The target is a C2 domain-containing protein from Strongyloidea.

Target sequence: MSHTIEISIAISDLAGVEHLARVNCVLWQNDTESEKNWRHLGTTNAAVVINRSVDFEDKISFKYVFEKAQLIKIDICRLHDGETASGSDDVVGSCIFKVDELIGSFGLQLRRSLL

Starting nanobody (the binder), numbered sequentially along the chain: QVQLVESGGGLVQAGGSLRLSCAASGNISGIKVFGWYRQTPGSQRELVATIAFFRFLPAGNTNYVDSVKGRFTISGDNAKNTVYLQMSSLKPEDTAVYYCNLALYKGSTPEASAYWGQGTQVTVSS

Predicted starting complex, target first:
């Protein structure tokens, strides 16, 4: 049995970008635990970084399976002029988390440091 | 159509305190950056403090000009679109008209829609 999960993303203290830079998030899922097996999950629209913080109005949906290890990777991408929600190669930060950690978290909120 | 109403200005002795308020009304959406600015005659408006409100972060992100750090505190109630400037240890050089500003950032555009209040006079006597 699987369930659909929606998540919202916010970032504070984002390094490596200037005030008013445009960024989006590209999300990848891995349910095999092999580091080579990342499947594209979703991409947020662009948002503007204000005082090193940003959040995204978009919600990203994916399926959760209780007994399976599921990893989500979130890449924070700096967008070039004229780019929109499409992925960019300019990754300025990244994090990986297990979906079980989010589901088991207090208030269904998970905080992770970017690498 | 956004309107800002400032209040709380007045005359105060050096070393005293005042609390300014700014309430915003109208069609307000997006990332909201409130700012307090001040201006003396013959000078341009200068930034005093800002507070940024995001949709999914628990507290406003604040910044201050160096001359007021430790003396002024900006705070706000995001749900009511209202911000405050608590001014303490006031000095004669803090005398100015204080203006509230709201900058709205919508979508991915780095250009904000900006709105200004009418200003409130703060006078600090020596």
């Amino acid at each position: 049995m699987s369930h659909t999960i929606e998540i919202s993303i916010a970032i504070s203290d984002l390094a490596g970008v200037e005030h008013l830079a445009r960024v989006n998030c590209v999300l990848w899922q891995n349910d095999t635990e092999s580091e080579k097996n990342w499947r594209h999950l979703g991409t947020t629209n662009a948002a503007v970084v204000i005082n090193r913080s940003v959040d995204f109005e978009d919600k990203i949906s994916f399926k959760y399976v209780f007994e399976k290890a599921q990893l989500i990777k979130i890449d924070i991408c700096r967008l070039h002029d004229g780019e929109t929600a499409s992925g960019s190669d300019d990754v300025v930060g990244s994090c990986i988390f297990k979906v079980d950690e989010l589901i088991g978290s207090f208030g269904l909120q998970l905080r992770r440091s970017l690498l | 159509q956004v309107q800002l109403v400032e209040s709380g200005g007045g005359l105060v002795q050096a070393g005293g305190s005042l609390r300014l308020s700014c309430a915003a009304s109208g069609n307000i959406s997006g990332i909201k950056v409130f700012g307090w600015y001040r201006q003396t005659p013959g000078s341009q408006r200068e930034l005093v403090a800002t507070i940024a409100f995001f949709r999914f972060l628990p507290a406003g992100n604040t910044n201050y000009v160096d001359s007021v750090k430790g003396r002024f505190t900006i705070s706000g109630d995001n749900a009511k679109n209202t911000v405050y400037l608590q001014m303490s240890s006031l000095k004669p050089e803090d005398t100015a008209v204080y203006y509230c500003n709201l900058a709205l950032y919508k979508g991915s555009t780095p250009e904000a829609s900006a709105y200004w209040g009418q200003g409130t006079q703060v006078t600090v006597s020596s």

All structures and binding outcomes here are computational predictions, and none has been measured.

Round 1 combined R55S in the binder's CDR2 with K106S in CDR3. R55 had packed against target D55 and E57, with a salt bridge and hydrogen bonds to D55, while K106 had no lasting contact. In models of the complex, the variant bound about as favorably as the starting design, and it was not kept. S55 hydrogen-bonded to target D55, and S106 grazed E57. Binder F56 shifted from target S8 toward A10 and I11, losing its backbone bond to D55. New contacts may have offset the lost ones.

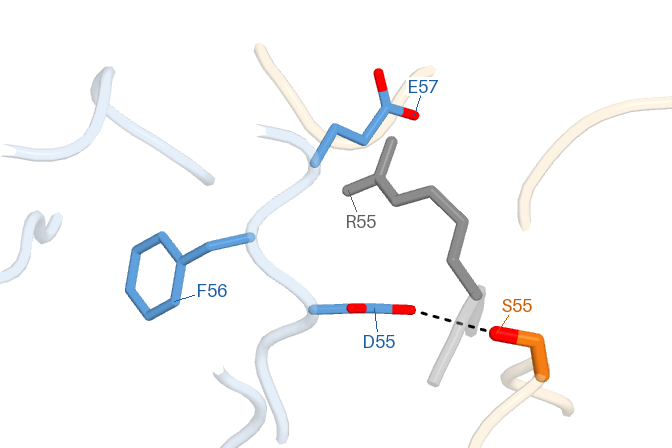
R55S beside target D55, F56 and E57, with the old side chain in gray, the new one in orange and target residues in blue. Dashes in these pictures mark polar contacts in a single prediction; only those that persist from model to model count as bonds in the text.

Round 2 tried I31V in CDR1, where the isoleucine only brushed target V48, I50 and D55. The prediction was enhanced binding, and the variant became the best design so far. V31 packed against target I50, and binder R55 added a salt bridge to E57. Valine keeps isoleucine's branched, nonpolar character with one carbon fewer, which may have let the loop settle more comfortably.

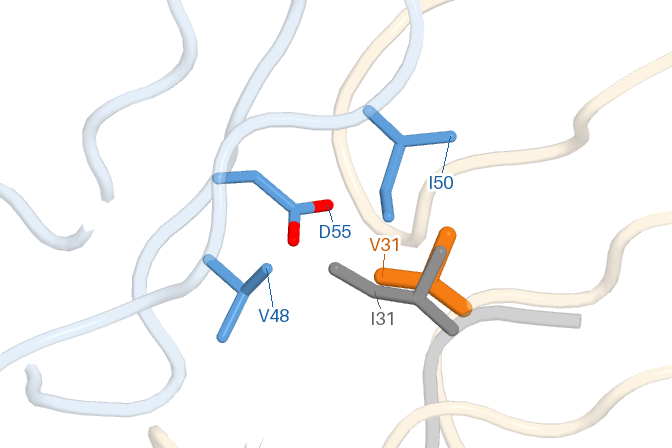
I31V with target V48, I50 and D55.

Round 3 made F54Y in CDR2. The phenylalanine lay against the target's strand residues I50, S53, V54 and D55. Compared with the best design so far, F54Y was predicted to reduce affinity sharply. No reliable binding pose emerged. Tyrosine adds only a hydroxyl, so the ring probably occupied a snug site with no room or partner for a polar tip.

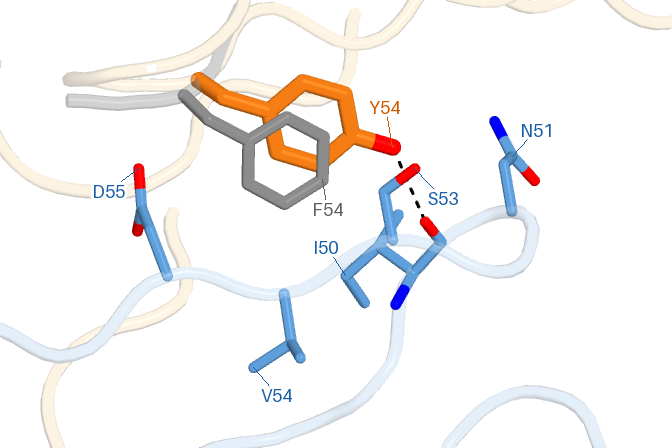
F54Y with target I50, N51, S53, V54 and D55.

Round 4 paired F56Y in CDR2 with P110L in CDR3. Binder F56 rested on target S8 and D55 and made a backbone hydrogen bond to D55, while P110 hardly reached L20 and V48. Predicted affinity increased, and both mutations were carried forward. Y56 kept the phenylalanine's contacts, and L110 spread across target R22, A46, A47 and V48. Binder Y105 gained packing on V48 and T50 bonded to target N51, although R55 lost its E57 salt bridge and a bond to the D55 backbone. Leucine's longer nonpolar reach is a plausible explanation, but neither mutation was tested alone.

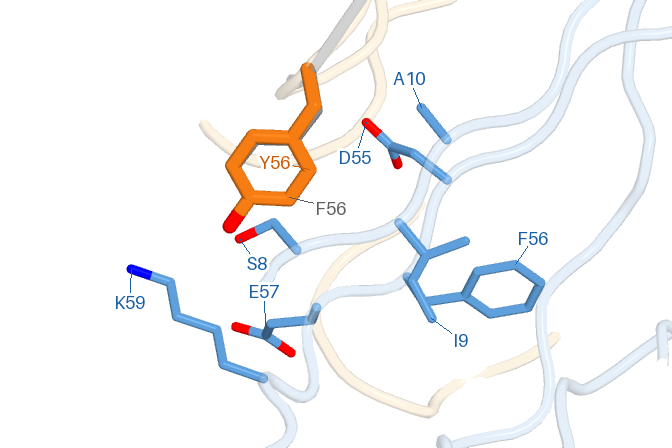
F56Y with target S8, A10, D55 and their neighbors.

Round 5 introduced V31W in CDR1 and P58L in CDR2. At this stage V31 lightly touched target I50 and D55, and P58 made no persistent contact. The modelled variant bound far less favorably than the best design so far, and it could not be placed on the target with confidence. Tryptophan may have crowded a spot that accommodated valine and isoleucine, or losing proline may have loosened CDR2. The pairing left both possibilities open.

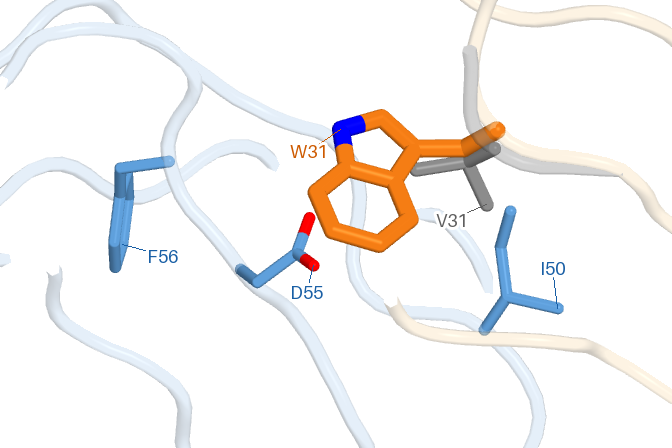
V31W laid onto the earlier design's pose, with target I50, D55 and F56.

Round 6 tested I51N in CDR2, at an isoleucine that only skimmed the target's loop residue N51. The predicted effect was a large loss of binding, with no dependable pose. Such a marginal contact does not explain the loss. In nanobodies this isoleucine commonly packs inward at the base of CDR2, so a polar amide may have unsettled the loop.

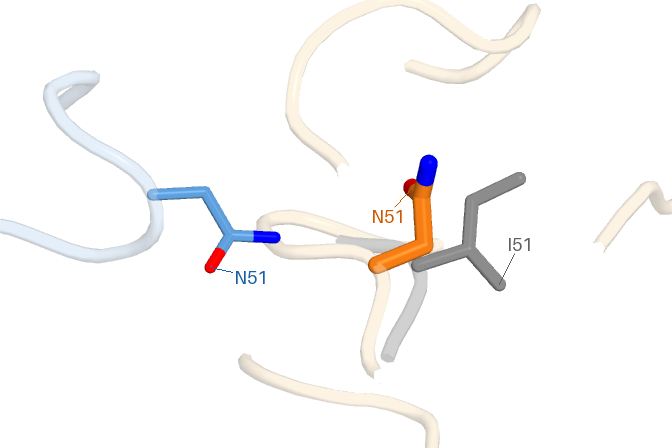
Binder I51N laid onto the earlier design's pose, with target N51.

Round 7 combined R55S and Y56R. Both original residues made backbone hydrogen bonds to target D55, with R55 adding a salt bridge and packing on D55 and E57, and Y56 packing on S8 and D55. Against the best design so far, the pair was predicted to lower affinity greatly, and its placement was uncertain. Since R55S had been tolerated in round 1, suspicion fell on the loss of the ring at 56, though the background differed and neither change was isolated.

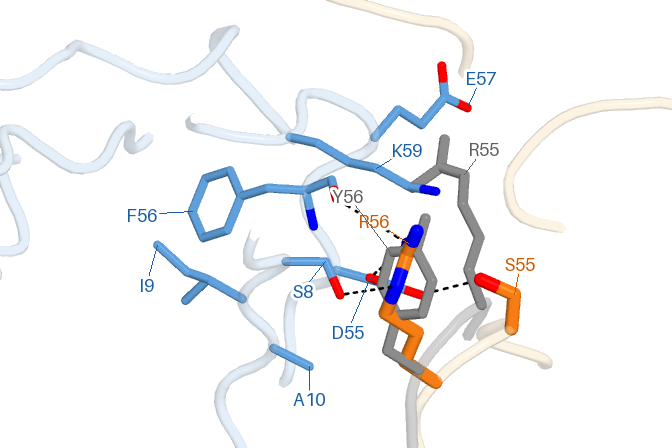
Y56R and R55S with target S8, A10, D55, E57 and their neighbors.

Round 8 made A52N in CDR2, where the alanine sat at the edge of contact with target I50 and N51. Computed affinity fell steeply as a result, and no convincing complex formed. Asparagine is larger and needs hydrogen-bond partners, so it may have fitted poorly in the space beside target I50.

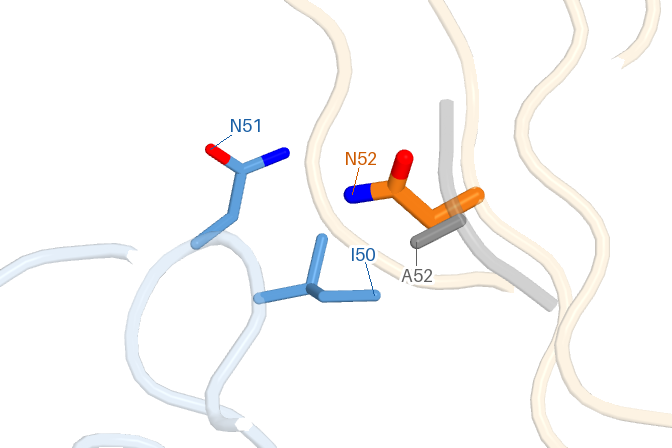
A52N with target I50 and N51.

Round 9 tried Y56K alone, replacing the ring that lay on target S8 and D55. In the modelled complex, this variant bound much less favorably than the best design so far. K56 still packed on S8, kept the backbone bond to D55 and added a hydrogen bond to the backbone of target F56, but it no longer packed on D55. A flexible, charged chain apparently could not stand in for a broad, flat ring, even with acidic residues nearby.

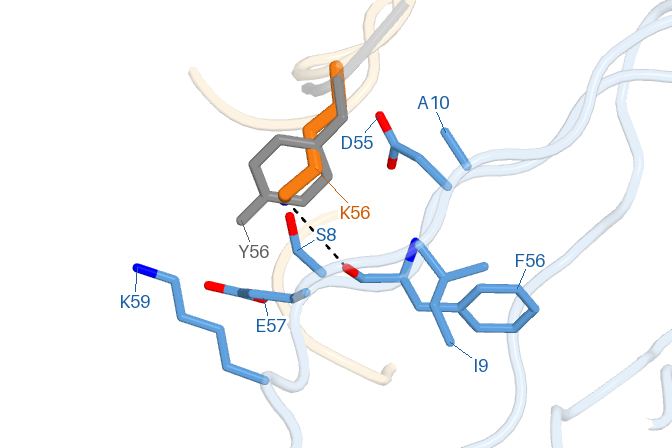
Binder Y56K with target S8, D55, F56 and their neighbors.

Round 10 tested R55N, at the arginine that paired with target D55 and packed on D55 and E57. The prediction was weaker binding. N55 retained only the backbone hydrogen bond to D55. The shorter, neutral side chain gave up both packing and charge pairing, which probably contributed. Serine had been tolerated here alongside K106S, with a hydrogen bond and rearranged neighbors, so the charge seemed useful but not indispensable.

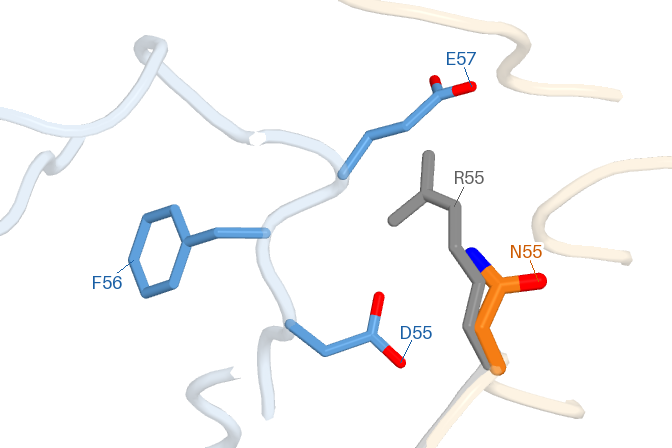
R55N with target D55, F56 and E57.

Round 11 put Y56S at the tyrosine covering target S8 and D55. Relative to the best design so far, it was expected to reduce affinity severely, and the models gave no trustworthy pose. Serine keeps a hydroxyl but has none of the ring's surface, which suggested that the ring was the valuable part of tyrosine.

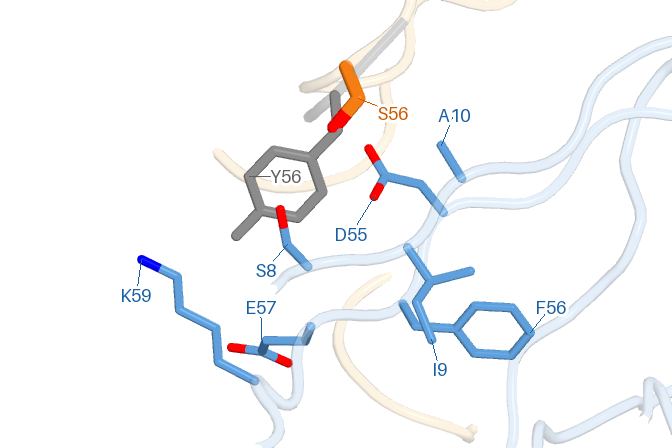
Y56S with target S8, A10, D55 and their neighbors.

Round 12 made I51A, at the binder isoleucine that had only faint contact with target N51. Predicted affinity dropped substantially. A51 made no consistent contact, and the neighboring binder T50 lost its hydrogen bond to target N51. With both alanine and asparagine faring badly, isoleucine's nonpolar bulk probably supported CDR2 and held its neighbors in position.

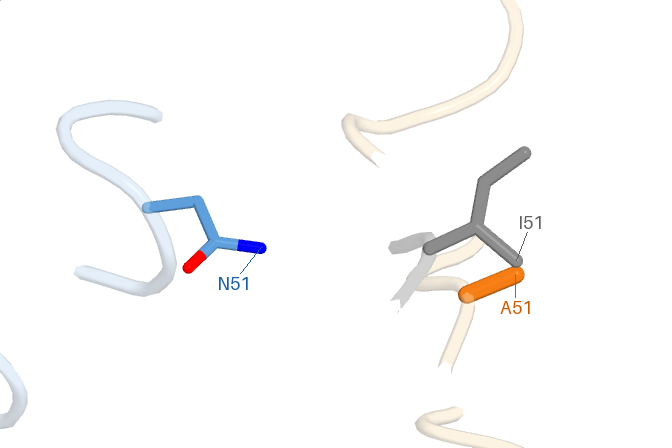
Binder I51A with target N51.

Round 13 introduced S108R in CDR3, where the serine now only grazed the target's loop residues N45, A46 and E57. The variant was modelled to bind more favorably than the best design so far, and it took that place. R108 packed on N45, E57 and D58 and formed a salt bridge with D58. Binder R55 regained its salt bridge to E57, and binder E111 formed one with target R22. Arginine's length and positive charge likely suited an acidic loop that serine could hardly reach.

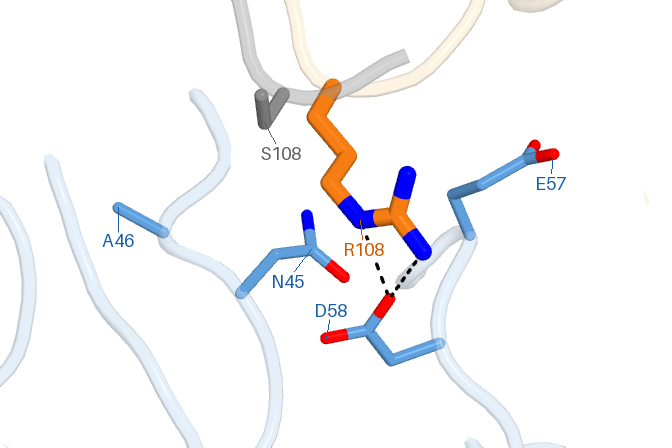
S108R with target N45, A46, E57 and D58.

Round 14 paired F54Y with Y105V. Binder F54 lay on target I50, S53, V54 and D55, and Y105 in CDR3 covered V48 and I50. The predicted result was much weaker binding, without a credible pose. F54Y alone had done the same in round 3 and could account for the loss, so little could be concluded about valine at 105.

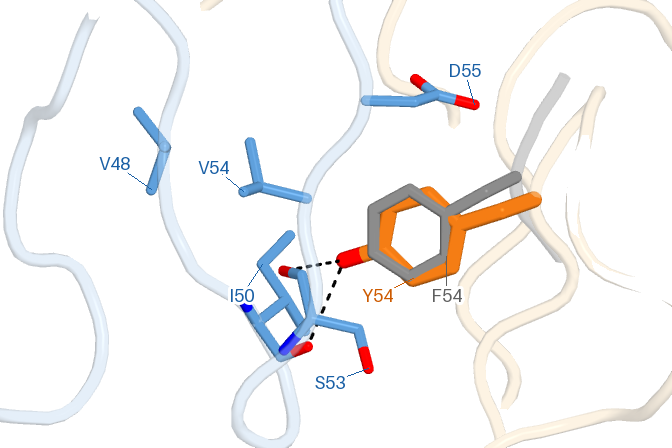
F54Y with target V48, I50, S53, V54 and D55.

Round 15 tested Y56D, again at the ring resting on target S8 and D55. Compared with the best design so far, it was predicted to cut affinity heavily, and no well-defined pose was found. Aspartate removed the aromatic surface, as the lysine and serine had, and its negative charge may also have been repelled by target D55 and E57.

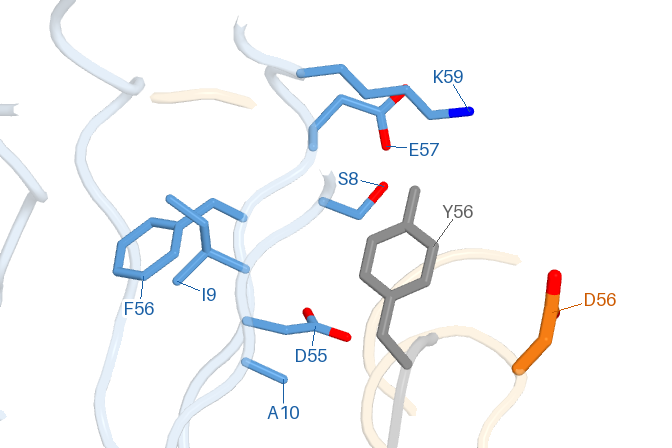
Y56D laid onto the earlier design's pose, with target S8, D55, E57 and their neighbors.

The best design overall came from round 13 and carried I31V, F56Y, S108R and P110L. It was predicted to bind far better than the starting nanobody, with moderate confidence in the modelled interface.

Final sequence: QVQLVESGGGLVQAGGSLRLSCAASGNISGVKVFGWYRQTPGSQRELVATIAFFRYLPAGNTNYVDSVKGRFTISGDNAKNTVYLQMSSLKPEDTAVYYCNLALYKGRTLEASAYWGQGTQVTVSS

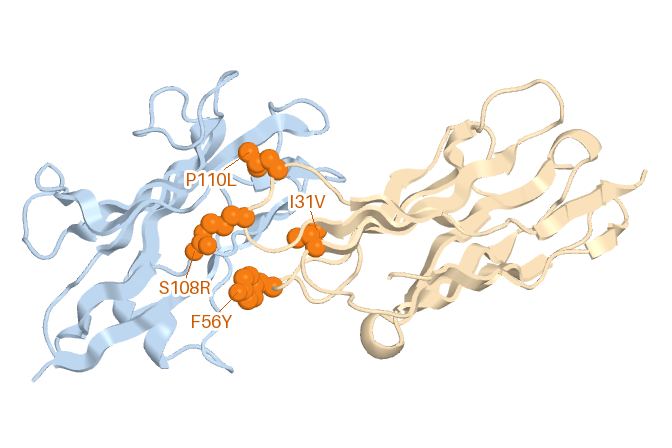
The final complex, with the target in pale blue, the binder in pale orange and the side chains that differ from the start as orange spheres.

Overall, the predictions favored a CDR2 that gripped the strand around target D55 with two aromatic rings: phenylalanine at binder 54, against target I50, S53 and V54, and tyrosine or phenylalanine at 56, against S8. Arginine suited the acidic stretch, with binder R55 meeting target D55 and E57, and R108 reaching D58. Binder Y105 and L110 covered the nonpolar patch formed by target A46, A47, V48 and I50, although neither was tested alone. Binder T50 and N61 hydrogen-bonded to target N51, and E111 paired with R22.

Around these contacts, the models preferred valine at binder 31, isoleucine at 51 and alanine at 52. They argued against tyrosine at 54, small or charged residues at 56, asparagine at 51, 52 or 55, alanine at 51, and the combination of V31W with P58L.